# Shaping a nanobody against a YCII-related protein

The starting design is a nanobody that rests all three of its binding loops (CDRs), and some framework, against a bacterial YCII-related domain-containing protein.

Target sequence: MPAESDQRQPPTFSGQTMRKYAFIYFLGEDIDTIRNSLGQHVRYWKGLGLDYYVNGPFADRSGGLIVFSSDSPEKAGKIIAQDPLVKAGAVGQYWLKEWVA

Starting nanobody: DVQLVESGGGLVQPGGSLRLSCAYSGSISSILFMDWYRQAPGKERELVAGILLIKLRYADSTNYADSVKGRFTISRDSAKNTVYLQMNSLKPEDTAVYYCNALEWEGADLYEYWGQGTQVTVSS

Structure prediction before any mutation:
Amino acid sequence: MPAESDQRQPPTFSGQTMRKYAFIYFLGEDIDTIRNSLGQHVRYWKGLGLDYYVNGPFADRSGGLIVFSSDSPEKAGKIIAQDPLVKAGAVGQYWLKEWVA
Amino acid sequence: DVQLVESGGGLVQPGGSLRLSCAYSGSISSILFMDWYRQAPGKERELVAGILLIKLRYADSTNYADSVKGRFTISRDSAKNTVYLQMNSLKPEDTAVYYCNALEWEGADLYEYWGQGTQVTVSS
């Protein structure tokens, strides 16, 4: 069925809405790989200079959540791909999702 | 804040055994690694054994330096807030100061803590 006309318009802010991505990841089983890359991972994310960035481990330290700004899903994916934990193979599973809050 | 206290070092003959203990204080849930390092006179500090402390796994993940594999065992007793290093078939080359090390992962940051060390001497 056709929807009734929706005259709702988003608020106008200089045309800029920050896009955010959630990177949820779990550490793999290789203890040496994790030990050798975790420090680089911390420095990498801190060094990106992102407009929005929140990072923390899960309570059980099995992995972490990073929510960060990026212009597109392609750029967000490239940021994840260059993460030293990811490059070293220290991540078992992960998800990347655009987060609309 | 994490504080680490080692104990159990001493003098032992070749072929003997010792058990080192590292008692820790503070929140165990924020600690990702507990490791044993050693430093012999004139040498660099080296990793001996490590244990990955992730609460929801069936068993702790552990690893060892090649020189101690099969002779040393790292373990923990979370009820006592203690990590152990069981050292069997000791050799003169195992003579060193042994240090307990912890890596805390809190927020977006890592924090490293060192114990004061315990001397292990293997000689006739």

Numbering runs sequentially along each chain, without an antibody scheme. The nanobody's CDR1 and framework meet a target helix at Ile31 and Arg35, while CDR2 touches target loops around Gly28 and Asp60. CDR3 lays Trp105 against target Tyr25, Pro57, Arg61 and Gly63, and forms salt bridges with target Arg61 and Lys46.

All structures and outcomes here are computed predictions, untested by experiment. Each variant is made from the best design so far, the incumbent, and compared with it.

## The loops and their supporting residues

What does L32H/R57W do, given that Leu32 touches target Leu27 and Arg57 hydrogen-bonds to the backbone of target Leu27 and Gly28? It is predicted to destabilize the complex strongly. His32 lies against target Arg61, Trp57 finds no steady partner, and the binder's Trp105 shifts its contacts. Losing both a hydrophobic contact and the backbone bonds probably unsettles the wider fit.

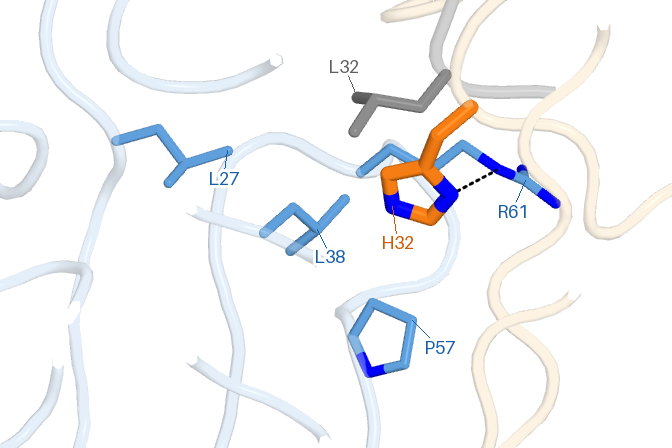
L32H near target Leu27, Leu38, Pro57 and Arg61, with the old side chain gray, the new one orange and target residues blue. Only one of the repeated predictions is pictured each time, with dashes for its possible hydrogen bonds; the text counts only contacts that most of the models share.

Can E112D matter, when Glu112 in CDR3 has no steady contact with the target? The swap is predicted to stabilize the complex, and this variant becomes the incumbent. Asp112 also stays clear of the target, although the binder's Leu32 now reaches target Arg61. The contacts offer no direct explanation.

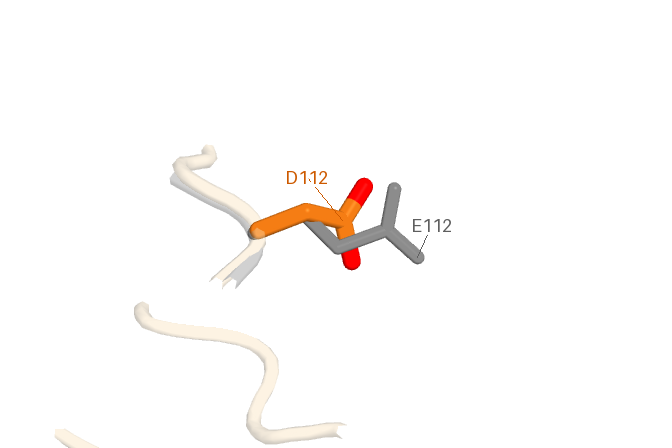
E112D, with no target residue close enough to draw.

What about M34K/L103H, where Met34 has no lasting target contact and Leu103 only grazes target Leu38? The prediction is a much less stable complex. Neither new residue engages the target. Polar replacements for these hydrophobic side chains may disturb the packing that supports the nanobody's loops.

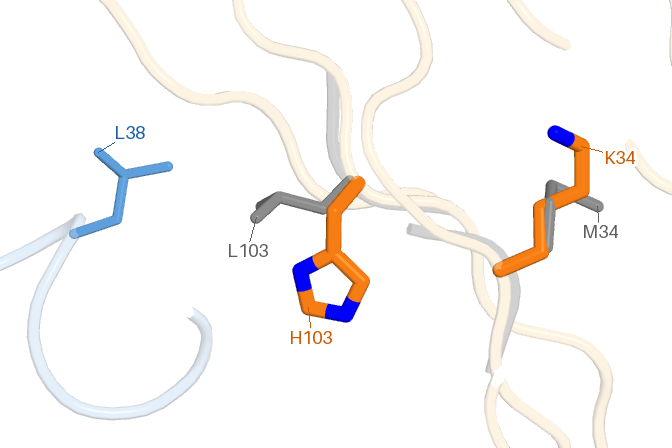
M34K and L103H, with target Leu38.

How does L56S/A108G fare, trimming a leucine that brushes target Asp60 and Ser62 and an alanine resting on target Asn55? It is predicted to stabilize the complex, so both swaps join E112D in the incumbent. Ser56 hydrogen-bonds to target Asp60, and the binder's Lys55 gains a backbone-to-backbone bond with that same residue. Gly108 skims target Val42 and Asn55 through Pro57. A small hydroxyl plausibly suits the acidic loop better than leucine, though either swap could supply the gain.

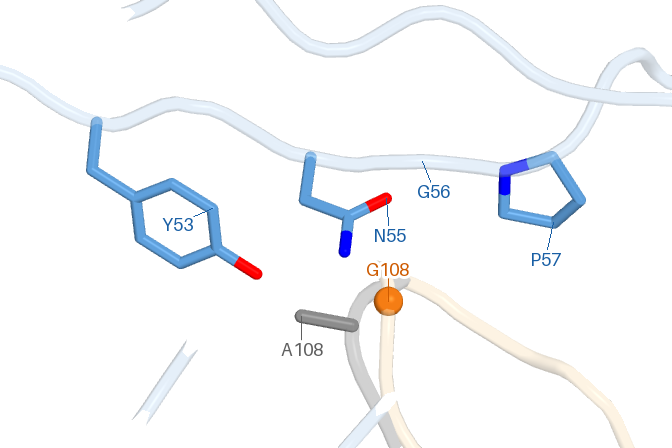
A108G beside target Tyr53, Asn55, Gly56 and Pro57.

## Along the target helix and beside Arg61

Phe33 lies against target Ile31, Ile34 and Arg35, and the binder's Ile54 against target Leu27, Arg61 and Ser62. What follows from F33W/I54V? The pair is predicted to destabilize the complex. Trp33 keeps the same partners, but Val54 no longer reaches target Leu27, and the binder's Arg57 loses its salt bridge to target Glu29. Valine may be too short, or tryptophan too bulky.

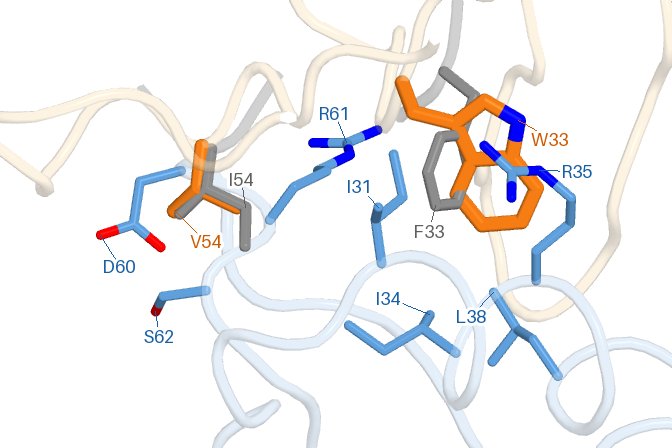
F33W and I54V among target Ile31, Ile34, Arg35, Arg61 and Ser62.

What happens with S29D/L110V, where Ser29 lightly touches target Ala59 and Arg61, and Leu110 sits against target Leu38 and Val42? Predicted stability is essentially unchanged, and the incumbent stays. Both new residues keep the old contacts, suggesting that a smaller aliphatic side chain can still cover this hydrophobic patch of the helix.

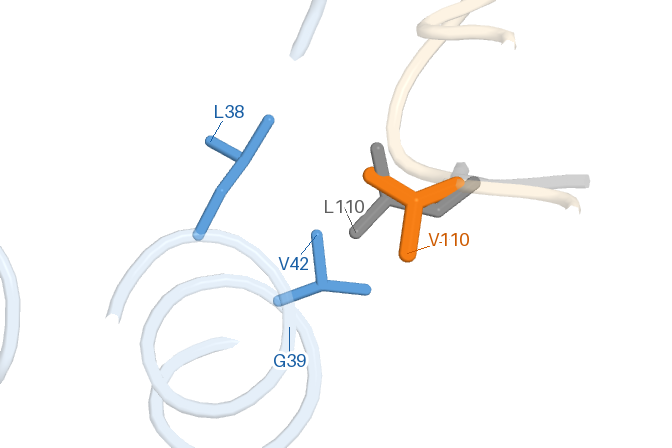
L110V against target Leu38, Gly39 and Val42.

And S30H/I54P, which replaces a serine grazing target Arg61 and the isoleucine spanning target Leu27, Arg61 and Ser62? This variant is predicted to destabilize the complex. His30 settles against target Arg61, but Pro54 has no steady contact and the binder's Arg57 loses its bonds to the target backbone. Proline's constrained backbone may reshape CDR2.

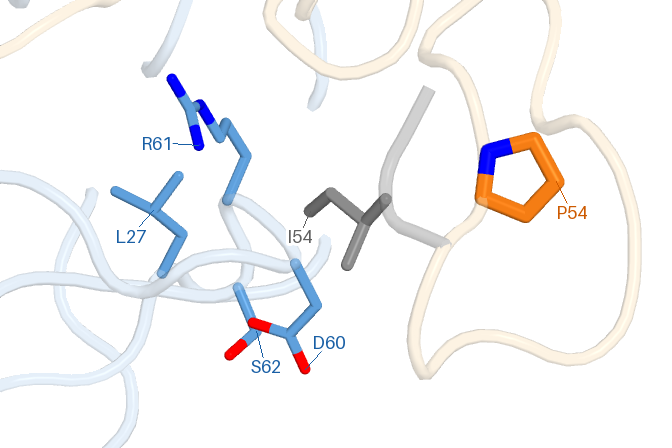
I54P near target Leu27, Asp60, Arg61 and Ser62.

## Around the target's charged side chains

Ser56 hydrogen-bonds to target Asp60, while Arg57 holds the target's Glu29 and its backbone at Leu27 and Gly28. What if S56R/R57T moves the arginine along by one place? The move is predicted to destabilize the complex. Arg56 takes over the backbone bonds, but Thr57 has no steady partner, and neither binder position 55 nor 56 holds target Asp60. One target loop seems to be kept at the other's expense.

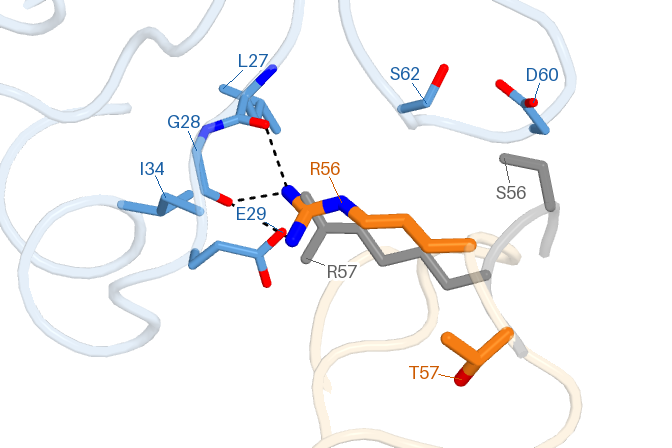
S56R and R57T with target Leu27, Gly28, Glu29 and Asp60.

How does S56F/G108R do, enlarging the serine bonded to target Asp60 and the glycine skimming the target strand around Gly56? A large destabilization is predicted. Phe56 touches target Asp60 without a hydrogen bond, Arg108 meets target Lys46 and Asn55, and some contacts with target Ile31 and Ile34 disappear. Added bulk, or a positive charge beside lysine, may push the binder out of place.

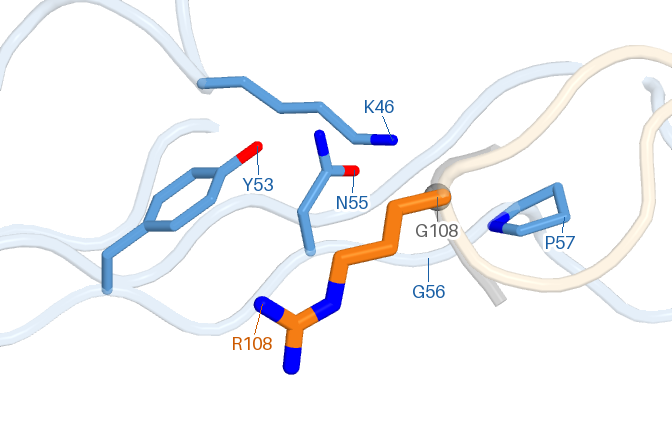
G108R beside target Lys46, Tyr53, Asn55, Gly56 and Pro57.

What comes of S56R/D112E, which replaces that same serine and restores glutamate at a position with no steady target contact? It is predicted to destabilize the complex. Arg56 forms a salt bridge with target Asp60, yet the binder's Lys55 loses its backbone bond there. That loss, the reversal of the earlier helpful swap, or both could be responsible.

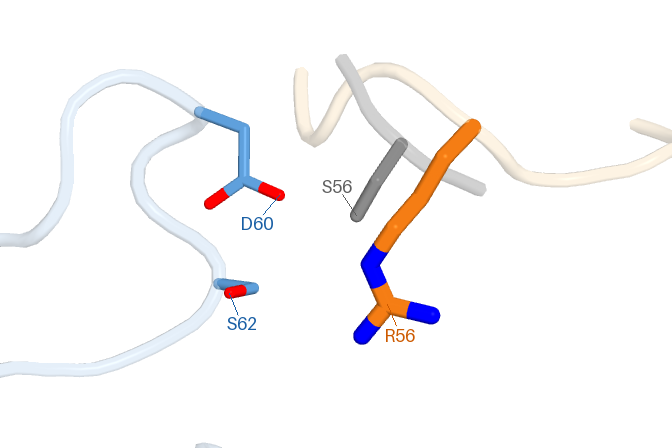
S56R near target Asp60 and Ser62.

Ser30 only brushes target Arg61, whereas Asp35 forms a salt bridge with target Arg35. Where does S30D/D35Y lead? The complex is predicted to be far less stable. Asp30 gains a salt bridge to target Arg61, and Tyr35 hydrogen-bonds to target Arg35, but the binder's Leu47 and Asn63 let go of that arginine. The new charge pair apparently cannot make up for the disrupted network.

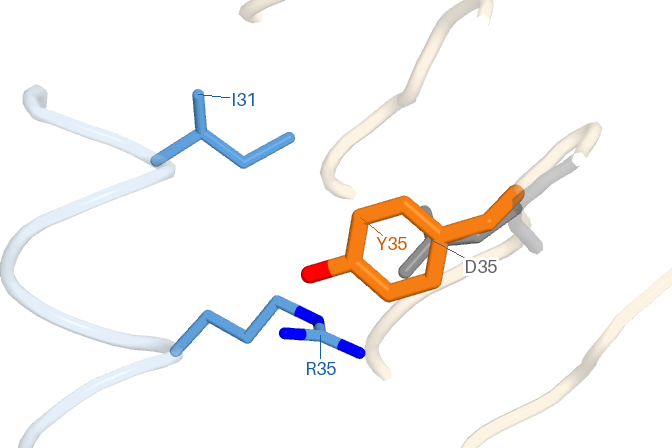
D35Y with target Ile31 and Arg35.

What does S56R do alone, in place of the serine bonded to target Asp60? It is predicted to destabilize the complex. This time Arg56 pairs with target Glu29. Arginine has found different partners in each variant without an improvement, which suggests that serine's short, local hydrogen bond fits better than a long, flexible cation.

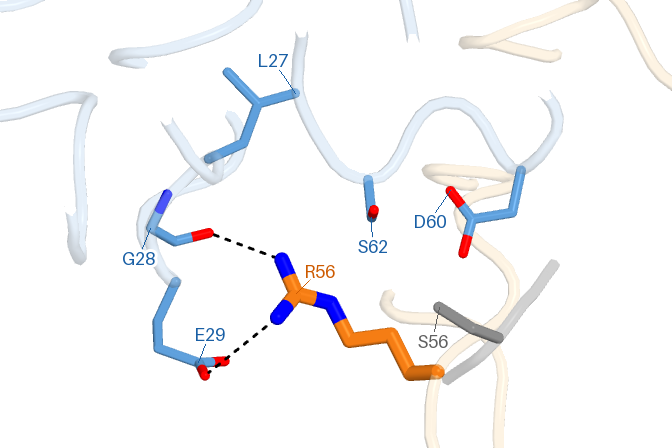
S56R among target Leu27, Gly28, Glu29, Asp60 and Ser62.

What is the effect of E106W/L110K, given Glu106's salt bridge to target Arg61 and Leu110's seat on target Leu38 and Val42? These swaps are predicted to destabilize the complex greatly. Trp106 lies against target Gly56 and Pro57, Lys110 has no steady contact, and CDR2 loses hydrogen bonds. Giving up a charge pair while placing a charge by a hydrophobic patch is the likely cost.

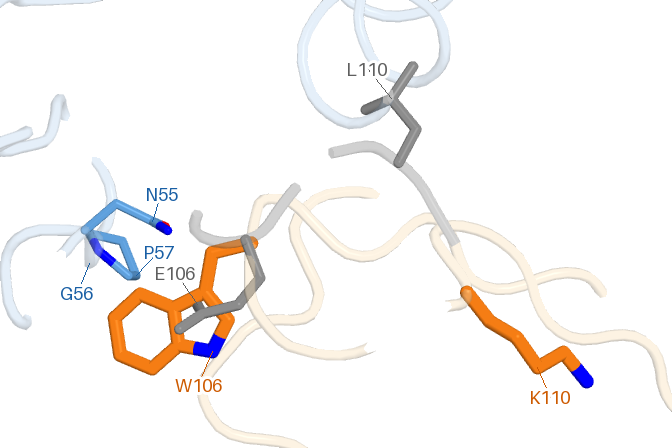
E106W and L110K with target Asn55, Gly56 and Pro57, the old binder overlaid on the new pose.

How does D35Y behave by itself, replacing the aspartate paired with target Arg35? It is predicted to destabilize the complex severely. Tyr35 rests against the arginine without balancing its charge, and the binder's Leu47 and Asn63 again lose their hold on it. This swap alone suffices for a large loss, probably because a compact acid keeps target Arg35 positioned for its other partners.

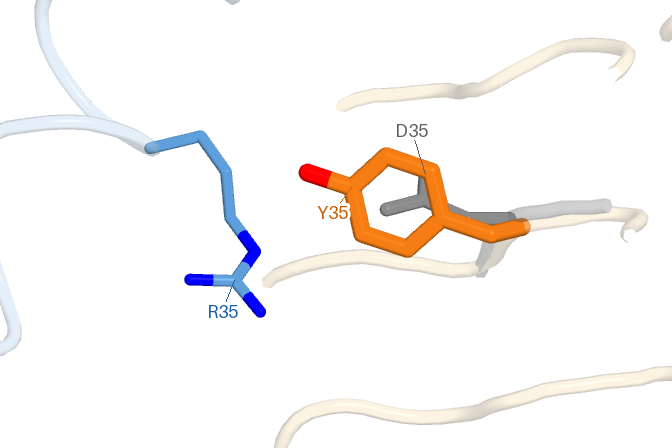
D35Y beside target Arg35.

## The helix face and the loops facing CDR2

Phe33 covers target Ile31, Ile34 and Arg35, and the binder's Leu110 covers target Leu38 and Val42. What if F33S/L110F shrinks one and enlarges the other? A sharp drop in stability is predicted. Phe110 keeps the same partners, but Ser33 merely grazes target Arg35, and the binder's Lys55 releases target Asp60. Uncovering the hydrophobic helix face is a plausible cause, although the swaps are not separated.

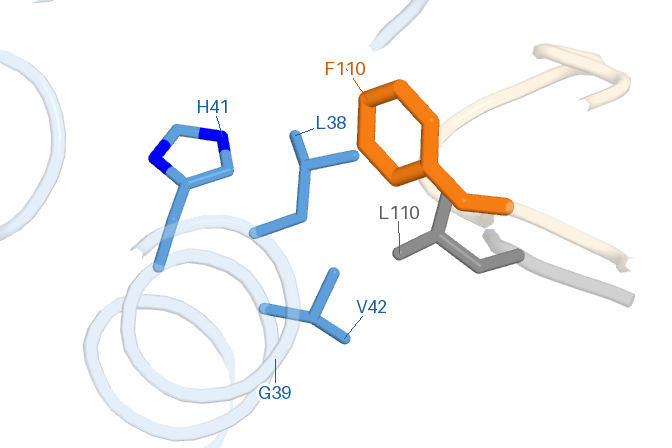
L110F against target Leu38, Gly39, His41 and Val42.

What about L52N/S56F, where Leu52 leans on target Ile31 and Ser56 bonds to target Asp60? The variant is predicted to destabilize the complex strongly. Asn52 still meets target Ile31, Phe56 hardly reaches target Asp60, and the binder's Ile54 leaves target Arg61 and Ser62. Both look like mismatches: an amide against a hydrocarbon, and a nonpolar ring against an acid.

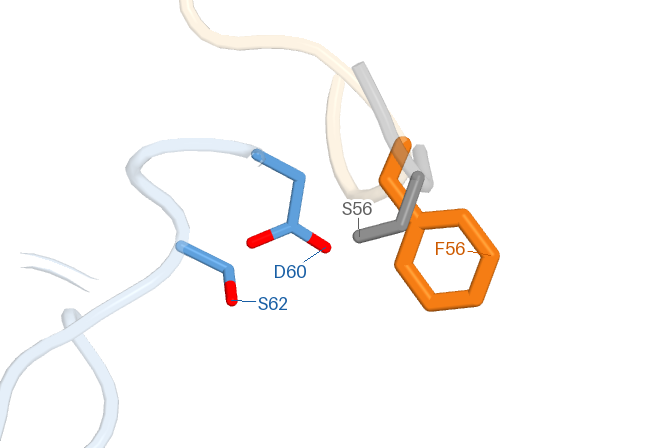
S56F near target Asp60 and Ser62.

Ser29 skims target Ala59 and Arg61, while the binder's Arg57 bonds to target Leu27, Gly28 and Glu29. How does S29Y/R57K compare? It is predicted to destabilize the complex. Tyr29 remains peripheral, and Lys57 makes no steady contact. Positive charge alone seems insufficient, perhaps because lysine lacks arginine's broad, flat array of hydrogen-bond donors.

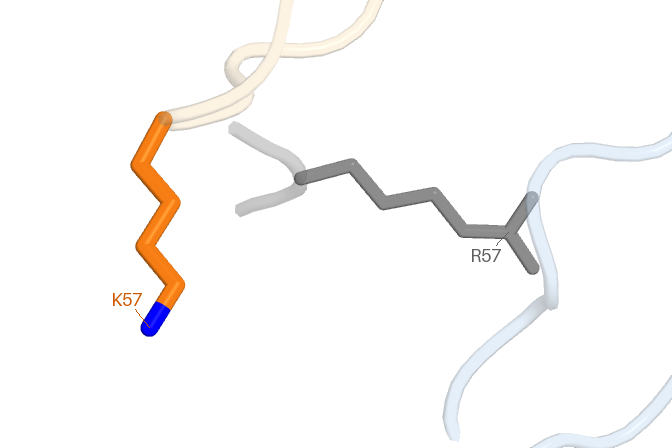
R57K, with the old binder overlaid on the new pose and no target residue close enough to draw.

What does L53Y/R57F bring, replacing a leucine that brushes target Asp60 and Arg61 and the arginine holding target Leu27 through Glu29? The prediction is a less stable complex. Neither ring finds a lasting partner. Phenylalanine offers neither arginine's charge nor its donors, which likely contributes.

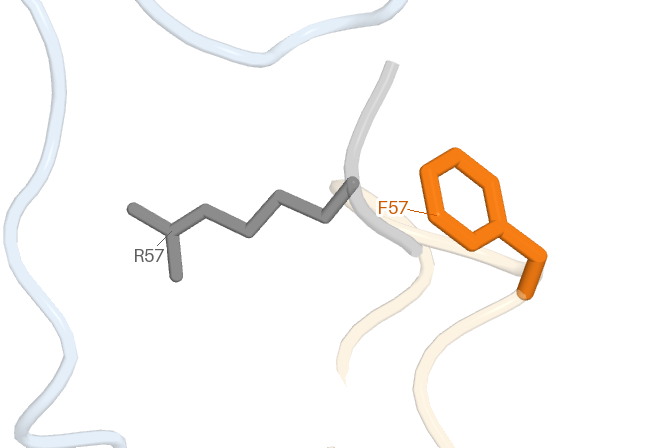
R57F, with the old binder laid over the new pose and no target residue near enough to show.

Ser30 grazes target Arg61, and Lys55 lies against target Asp60, bonded backbone to backbone. Does S30G/K55R change anything? Predicted stability stays about level, so the incumbent is kept. Gly30 and Arg55 preserve those contacts, though the binder's Leu32 leaves target Arg61. A bond made by the backbone can plausibly survive a conservative change of side chain.

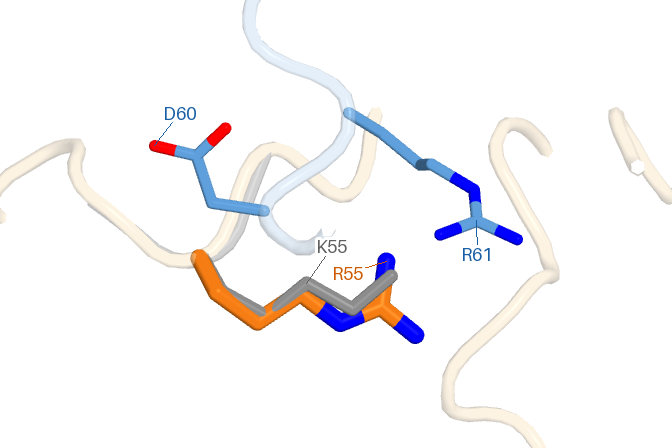
K55R beside target Asp60 and Arg61.

## The whole interface

The best design carries L56S/A108G/E112D and is predicted to form a far more stable complex than the starting nanobody.

Final nanobody: DVQLVESGGGLVQPGGSLRLSCAYSGSISSILFMDWYRQAPGKERELVAGILLIKSRYADSTNYADSVKGRFTISRDSAKNTVYLQMNSLKPEDTAVYYCNALEWEGGDLYDYWGQGTQVTVSS

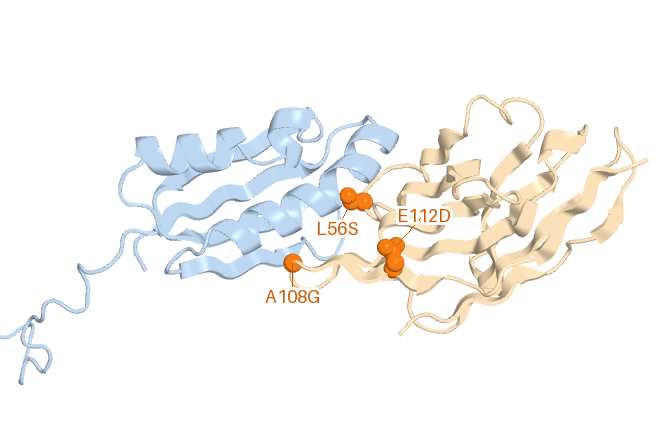
The final complex, with the target pale blue, the binder pale orange and side chains that differ from the start as orange spheres.

Along the target helix, the predictions favor hydrophobic cover around a compact charge pair. The binder's Phe33 and Leu52 cover target Ile31, and leucine, or apparently valine, at binder position 110 covers target Leu38 and Val42. The binder's Asp35 pairs with target Arg35, supported by framework Leu47 and Asn63.

In CDR2 they favor holding both target loops at once. Ile54 fills the space between them, the backbone at position 55 and the small Ser56 bond to target Asp60, and Arg57 reaches target Leu27 through Glu29. In CDR3, the best design keeps the broad aromatic contact of Trp105 and sets the acids Glu106 and Asp109 opposite target Arg61 and Lys46, though Trp105 and Asp109 are never varied. It also has a small residue at 108 and, for unclear reasons, benefits from aspartate at 112.

The predictions most directly disfavor tyrosine at binder position 35 and arginine at 56. With less certainty, since the swaps come in pairs, they also argue against replacing Arg57, shortening Ile54, putting phenylalanine at 56, or making the binder's hydrophobic contact and support residues polar. A new salt bridge is no assurance of a predicted gain when it displaces contacts that already fit.